Side-Chain Replacements in a Nanobody Against Cytochrome c

The target is cytochrome c from Gammaproteobacteria.

Target sequence: MQKTVLSITLLASLFGVVAEANSMPDPYAEPAAAIQARQGVHRLMGASLMDAGAIATGKKPWNGFTMLNRVDSLAGLSIIYNDFFFVPDSFTESKASDDLLERKEEFQSRSKALKNATLGLRLAVRNHDGNSSMKAVVTTIQACNACHQSFMKPATRLILPLPDAPAGH

Starting nanobody, numbered sequentially along the chain: QVQLVESGGGLVQAGDSLRLSCAASGRTFSTDDLGWFRQAPGKERERVASISGDGDETDYADSVKGRFTISRDNAKRTLYLQMNTLKPEDTAVYYCAAFGPMFKMYWGQGTQVTVSS

This is the structural model for those sequences.
């Protein structure tokens, strides 16, 4: 009787833990969780880009190892950011323009262009390619702005400023 | 403007050690990242090692990890590369480089390292 009671108590505790873990929202499957996840990822992408820009332009002290960390983070965040836009029904609540659902293919194309720009920036910085790195910063900002221009409501639209292009003259 | 001048290259035997130096003159030394790059005949230039301005952070290409050590002496405005257990595959022109704000790169003229088998 004691051994049977102990075994039942132990199994109930394990099932309680498993049941609690299974109740957590899955941002890869559930729309409200996906919306919250991509908003968080988007904020971190903005923070990474702003810090990289400040280092690159001398507003913060130069450190190429920190620069690489920021552009690596930006690239990784851009990859998972796209995943949260493929969750069904995740477009029902957003600060994005009302026609986002009707232009889903265009939105996904711009999101992939941003991802590709961040991957190019990471490669240029890792290779110590100064001209390509500055051009890739500009390309990344332009990809952000293309999405903001097309899909943010005018009252809340954010357009990031471009840094000066590397002087050729 | 920054000028970088490498020295210490030469012809050595496989298994030998060699120390490269890079003297910096001009604008800045202590705030820039510094690095060693190499280019073998017919190959693209590759990063060998890099070091942060304060010397606290270093990184190495996988092919040289455990054999090469990068260091800097900011008071002497000098970058070093200690190359141990040299292999014929290490034969290249070695370049000192500085990397800083606006992604500006400055290069030295290079020094030849030849490792005979």
């Amino acid at each position: 009787m004691q051994k049977t009671v102990l075994s039942i108590t132990l199994l109930a505790s394990l099932f309680g833990v498993v049941a609690e873990a299974n109740s957590m929202p899955d941002p890869y499957a559930e729309p409200a969780a996906a919306i919250q996840a991509r908003q968080g990822v988007h904020r971190l992408m903005g923070a990474s880009l702003m810090d990289a820009g400040a280092i690159a332009t001398g507003k913060k002290p130069w450190n190429g190892f920190t620069m690489l960390n920021r552009v690596d983070s930006l690239a990784g965040l851009s990859i998972i950011y796209n995943d949260f836009f493929f969750v069904p029904d995740s477009f029902t609540e957003s600060k994005a323009s009302d026609d986002l659902l009707e232009r889903k293919e265009e939105f996904q194309s711009r999101s992939k262009a941003l991802k590709n720009a961040t991957l190019g920036l990471r490669l240029a910085v890792r290779n110590h390619d100064g001209n390509s790195s500055m051009k890739a910063v500009v390309t990344t900002i332009q990809a952000c702005n293309a999405c903001h221009q097309s899909f943010m409501k005018p009252a809340t639209r954010l357009i990031l400023p471009l840094p000066d292009a590397p002087a050729g003259h | 403007q920054v000028q970088l001048v490498e020295s210490g290259g030469g012809l050595v035997q496989a298994g030998d050690s060699l120390r490269l130096s890079c003297a910096a003159s001009g604008r800045t030394f202590s705030t820039d990242d510094l690095g060693w790059f190499r280019q073998a005949p017919g190959k693209e230039r590759e990063r060998v090692a890099s070091i942060s301005g304060d010397g606290d952070e270093t990184d190495y290409a996988d092919s040289v990890k455990g054999r090469f050590t990068i260091s800097r002496d900011n008071a002497k405005r000098t970058l070093y590369l200690q190359m141990n257990t040299l292999k014929p595959e290490d034969t290249a022109v070695y370049y000192c480089a500085a990397f800083g704000p606006m992604f500006k790169m400055y290069w030295g003229q290079g020094t030849q390292v030849t490792v005979s088998s």

All structures and binding outcomes here come from computation, not measurement.

Problem: The first variant changes the binder's Asp33 to Met and Phe99 to Glu. Asp33, in CDR1, hydrogen-bonds to the backbone of target Gly64 and rests against Phe65. Phe99, in CDR3, lies against target Trp62 and His128, its backbone hydrogen-bonded to Trp62. What happens to binding?

Solution: Predicted binding is far weaker, and the starting design remains the running best. No reliable bound structure emerges. Losing the aspartate's hydrogen bond or putting charge beside the target's tryptophan could each be responsible.

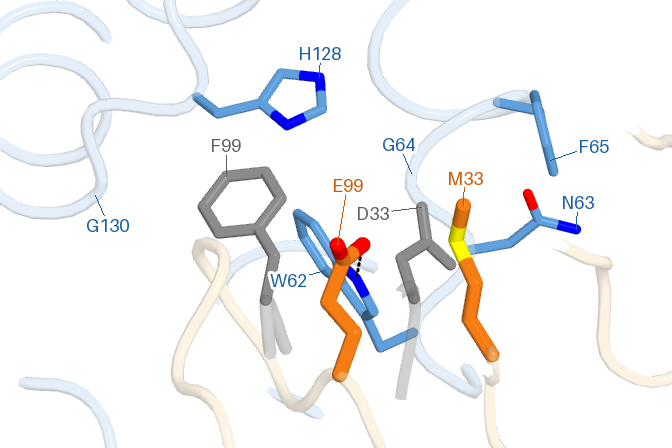
Asp33 to Met and Phe99 to Glu near target Trp62, Gly64, Phe65 and His128, with old side chains gray, new ones orange and target residues blue. These views use one predicted model apiece and draw its polar contacts as dashes; the description keeps to bonds found in a majority of the models.

Problem: Now only Phe99 changes, to Tyr. What does a hydroxyl do on the ring that meets target Trp62 and His128?

Solution: It is predicted to strengthen binding, and Tyr99 joins the running best. The contacts stay the same, so they do not explain the gain. Perhaps an uncharged polar tip suits the surroundings of the target's histidine.

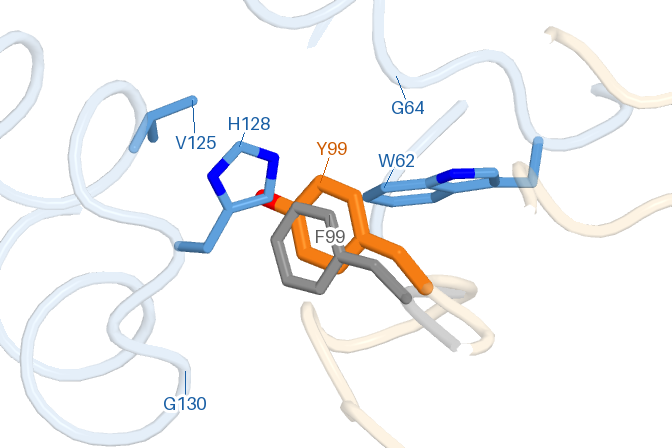
Phe99 to Tyr beside target Trp62 and His128.

Problem: Ser50, in CDR2, only grazes target Phe65. Met102, in CDR3, touches target Thr57 and Met134 and shares a backbone-to-backbone hydrogen bond with Ala56. What follows from changing Ser50 to Gly and Met102 to Gly?

Solution: Predicted affinity increases, and both replacements are carried forward. Gly50 still grazes Phe65, while Gly102 keeps the hydrogen bond and gives up the methionine's packing. Glycine may let the backbone settle more comfortably, but neither replacement can be credited alone.

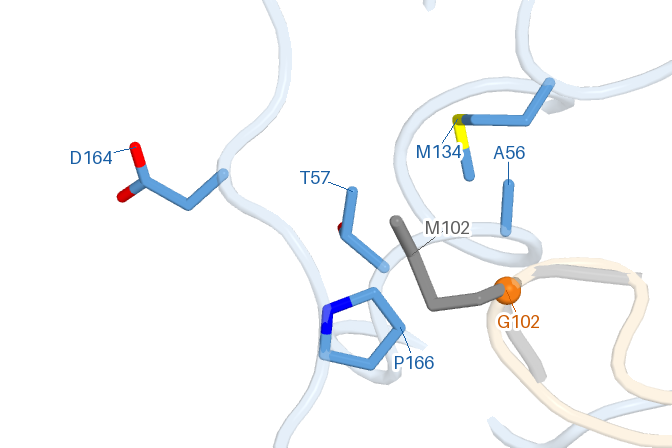
Met102 to Gly near target Ala56, Thr57 and Met134.

Problem: Tyr99 leans on target Trp62 and His128. How does changing Tyr99 to Glu, a ring for a negative charge, turn out?

Solution: It is predicted to weaken binding greatly, so Tyr99 stays. Glu99 retains the backbone bond and packing with Trp62, and trades packing on His128 for a hydrogen bond. That bond probably cannot repay the cost of drawing a carboxylate partly out of water.

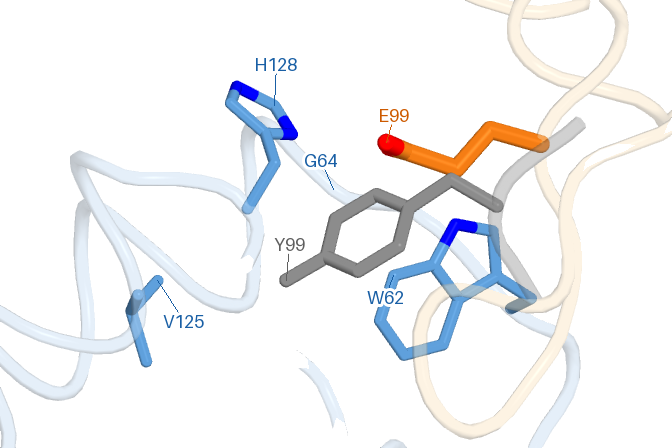
Tyr99 to Glu with target Trp62, Val125 and His128.

Problem: Asp33 contacts target Gly64 and Phe65, and Tyr99 contacts target Trp62 and His128. What should we expect from Asp33 to Ala together with Tyr99 to Gln?

Solution: Predicted affinity decreases sharply, and neither is kept. This variant cannot be placed on the target with confidence. Alanine has no side-chain group to bond with Gly64 and glutamine has no ring, but this pair alone cannot tell us which matters.

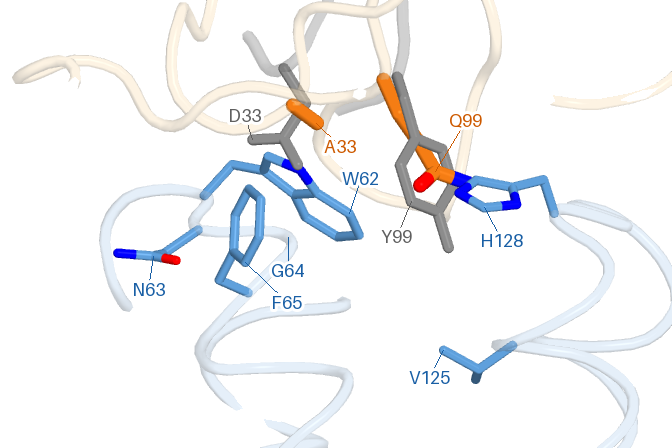
Asp33 to Ala and Tyr99 to Gln near target Trp62, Gly64, Phe65 and His128.

Problem: Gly100, in CDR3, makes only glancing contact with target Trp62. What comes of adding a small polar side chain, Gly100 to Ser?

Solution: The replacement is predicted to diminish binding severely, and Gly100 is retained. There is no dependable complex to inspect. The loop may need a backbone shape that favors glycine, or may lack room for a side chain.

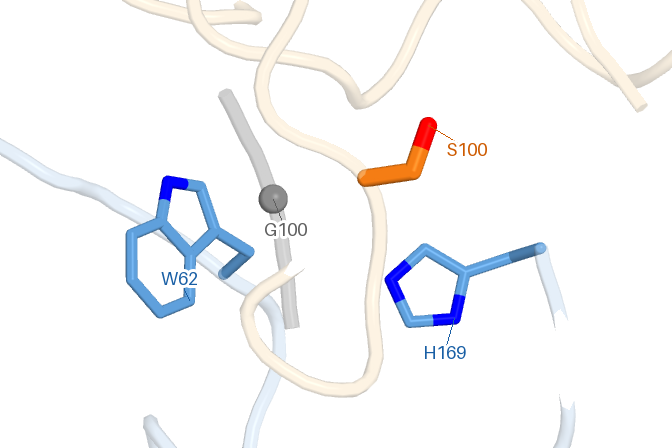
Gly100 to Ser, laid onto the earlier design's pose, near target Trp62 and His169.

Problem: Take Tyr99 to Gln by itself, with Asp33 in place. How does an amide compare with the ring against target Trp62 and His128?

Solution: Predicted binding is about the same, and the running best keeps tyrosine. Gln99 holds the backbone bond and packing with Trp62 but leaves His128, and binder Asp33 stops packing on target Phe65. A ring thus seems dispensable, and glutamate's trouble is probably its charge. The comparison also points to Asp33 to Ala as the costly half of the earlier pair, at least alongside Gln99.

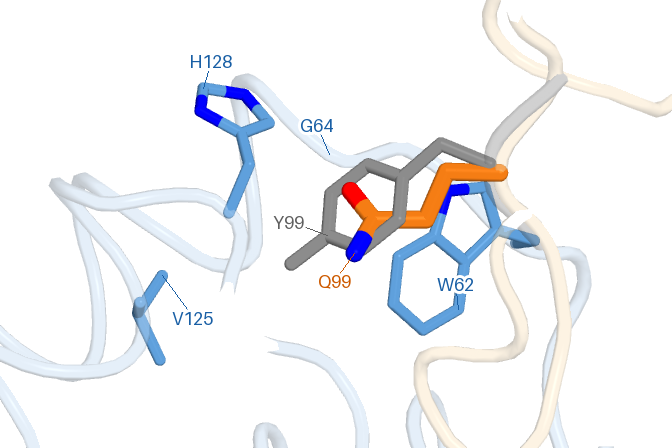
Tyr99 to Gln beside target Trp62 and His128.

Problem: Arg27, in CDR1, has no lasting contact with the target. Phe103, in CDR3, nestles among target Ala56, Trp62, Met67, Val125, Gly130, Ser133, Met134 and Val137. What do Arg27 to Tyr and Phe103 to Leu do together?

Solution: Predicted binding is much weaker, and both are dropped. No trustworthy bound arrangement appears. Leucine plausibly underfills this largely hydrophobic, mostly helical pocket, though a contribution from Tyr27 cannot be excluded.

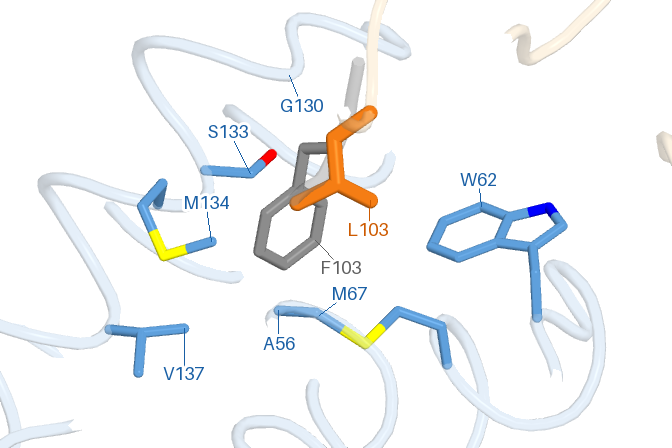
Phe103 to Leu among target Ala56, Trp62, Met67, Met134 and Val137.

Problem: Gly100 just brushes target Trp62. How does Gly100 to Tyr, which brings an aromatic ring near that tryptophan, fare?

Solution: Predicted affinity decreases steeply, leaving Gly100 in the running best. The bound position is again uncertain. With small and large side chains both disfavored, the loop seems to depend on glycine itself.

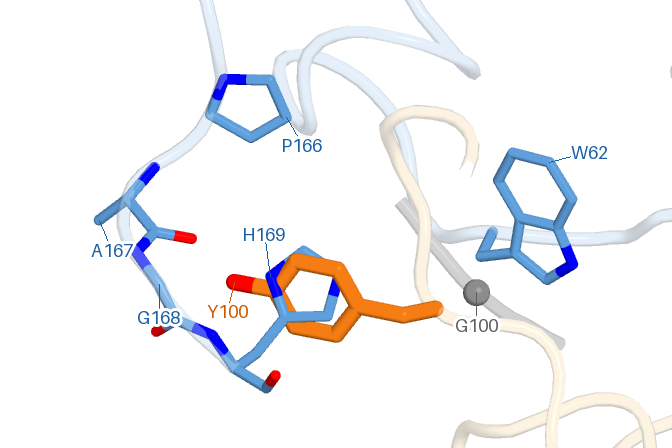
Gly100 to Tyr, laid onto the earlier design's pose, near target Trp62, Pro166 and His169.

Problem: Glu57, in CDR2, hydrogen-bonds to target Asn63 and lies against Phe65. What is the effect of Glu57 to Asn, which is shorter and neutral?

Solution: Predicted affinity is essentially unchanged, so Glu57 stays. Asn57 makes the same contacts, suggesting that a polar group serves here with or without a charge.

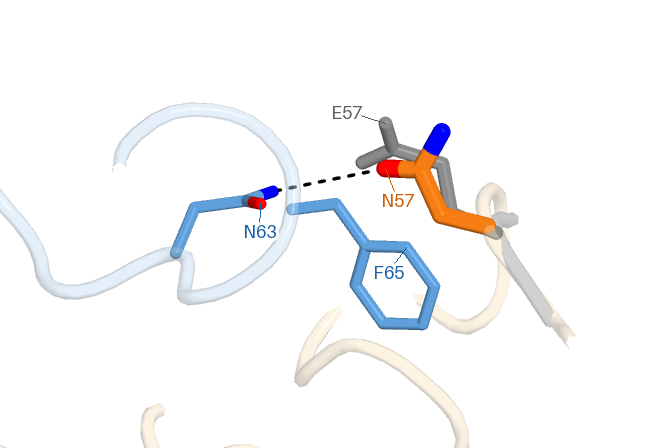
Glu57 to Asn beside target Asn63 and Phe65.

Problem: Asp32, in CDR1, scarcely reaches target Trp62. What does Asp32 to Tyr do?

Solution: It is predicted to boost binding, and Tyr32 enters the running best. The tyrosine makes no persistent contact with the target, so contacts do not account for this. Removing a charge near the interface, or steadying the binder's loops, might help.

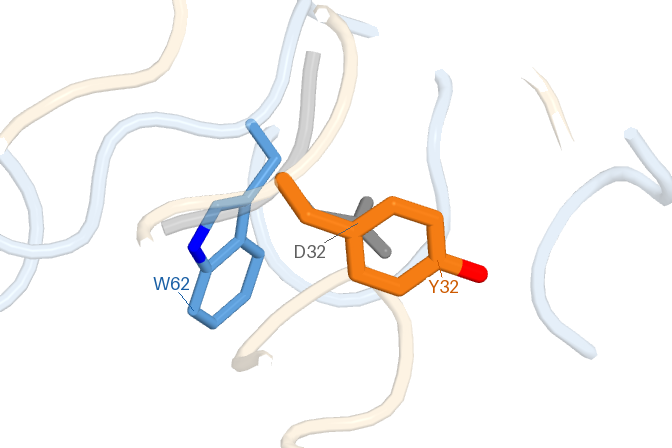
Asp32 to Tyr near target Trp62.

Problem: Phe103 occupies the target pocket that includes Trp62, Met67 and Met134. What follows from Phe103 to Pro?

Solution: Predicted binding is far weaker, and Phe103 stays. No convincing complex results. Proline's small ring probably leaves the pocket mostly empty, and its rigid backbone may distort CDR3.

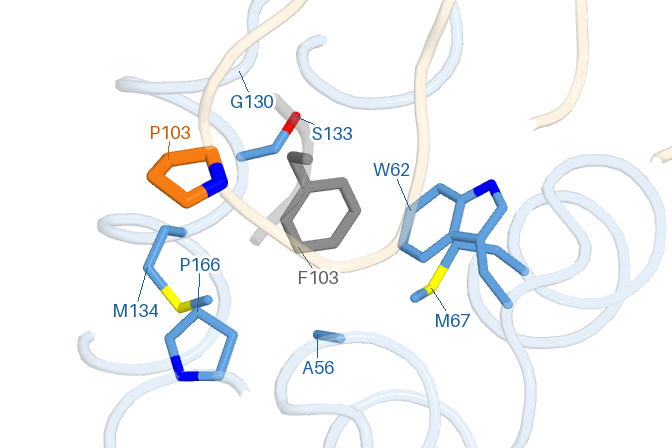
Phe103 to Pro, laid onto the earlier design's pose, among target Ala56, Trp62, Met67 and Met134.

Problem: Tyr99 touches target Trp62 and His128, and Met105, also in CDR3, rests on the same histidine. What about Tyr99 to Ala with Met105 to Thr?

Solution: The pair is predicted to weaken binding and is set aside. Ala99 keeps only the backbone bond to Trp62, and Thr105 has no regular target contact. Binder Pro101 gains contact with target Gly58, while binder Asp33 loses its packing on target Phe65. The shorter side chains probably leave Trp62 and His128 less covered, though their effects cannot be separated.

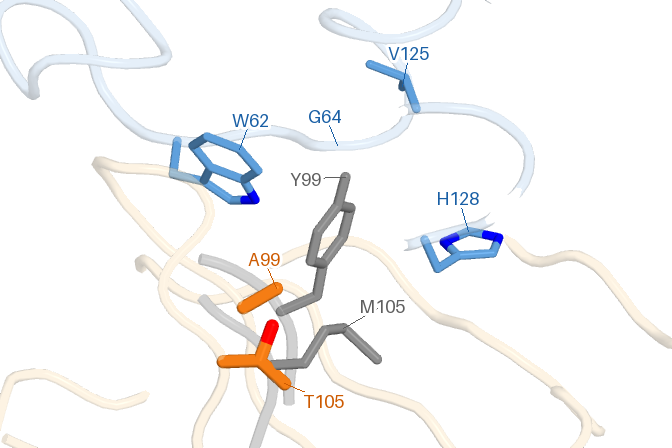
Tyr99 to Ala and Met105 to Thr near target Trp62 and His128.

Problem: With Tyr99 still against target Trp62 and His128, what does a positive charge do, Tyr99 to Arg?

Solution: Predicted affinity decreases greatly, so tyrosine remains. Arg99 keeps tyrosine's contacts and adds a hydrogen bond to the backbone of His128. Binder Asp33 gains a bond to target Trp62 but leaves Phe65, and binder Met105 comes off His128. As with glutamate, partly burying a charge likely costs more than new bonds return.

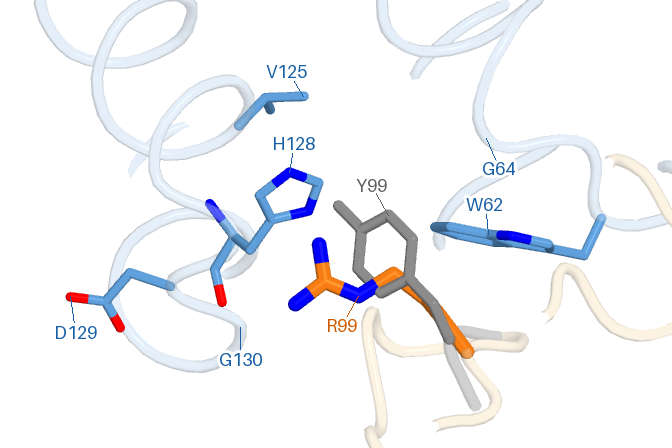
Tyr99 to Arg near target Trp62, His128 and Asp129.

Problem: Gly100 sits at the edge of target Trp62. How does a short acidic side chain, Gly100 to Asp, compare?

Solution: It is predicted to diminish binding drastically, and Gly100 is kept. The nanobody cannot be reliably positioned, as with serine and tyrosine, which suggests a limit of space or backbone shape.

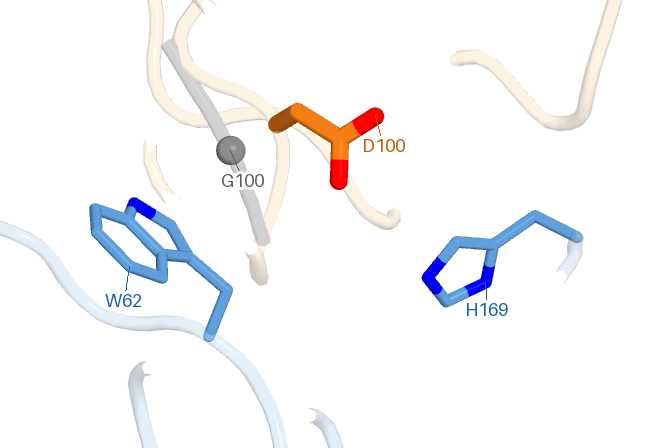
Gly100 to Asp, laid onto the earlier design's pose, near target Trp62 and His169.

The overall best design carries Asp32 to Tyr, Ser50 to Gly, Phe99 to Tyr and Met102 to Gly. Its predicted binding is far stronger than the starting design's, and its interface is modelled with confidence.

Final sequence: QVQLVESGGGLVQAGDSLRLSCAASGRTFSTYDLGWFRQAPGKERERVAGISGDGDETDYADSVKGRFTISRDNAKRTLYLQMNTLKPEDTAVYYCAAYGPGFKMYWGQGTQVTVSS

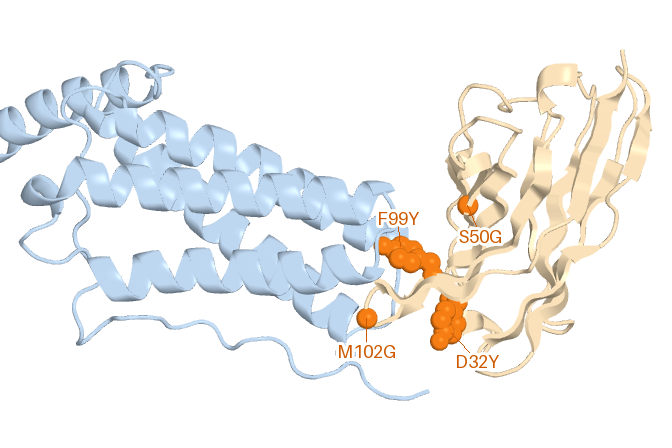
The whole final complex, target pale blue and binder pale orange, with side chains that differ from the start as orange spheres.

What, then, does this target want? In the binder's CDR3, the predictions favor phenylalanine at 103 to fill the hydrophobic pocket, glycine at 100, and a sizeable uncharged residue at 99, tyrosine or glutamine, against target Trp62. Position 102 bonds to target Ala56 through its backbone, and glycine is favored there when paired with Gly50. Binder Met105 and framework residues Phe37 and Arg47 help cover target His128, though none is tested alone.

Along the target loop and helix from Asn63 to Phe65, the predictions favor keeping binder Asp33 and a hydrogen-bonding residue at 57, either glutamate or asparagine. Nearby, they prefer tyrosine to aspartate at 32. They argue against either charge at 99, adding a side chain at 100, shrinking Phe103, and shortening 99 and 105 together.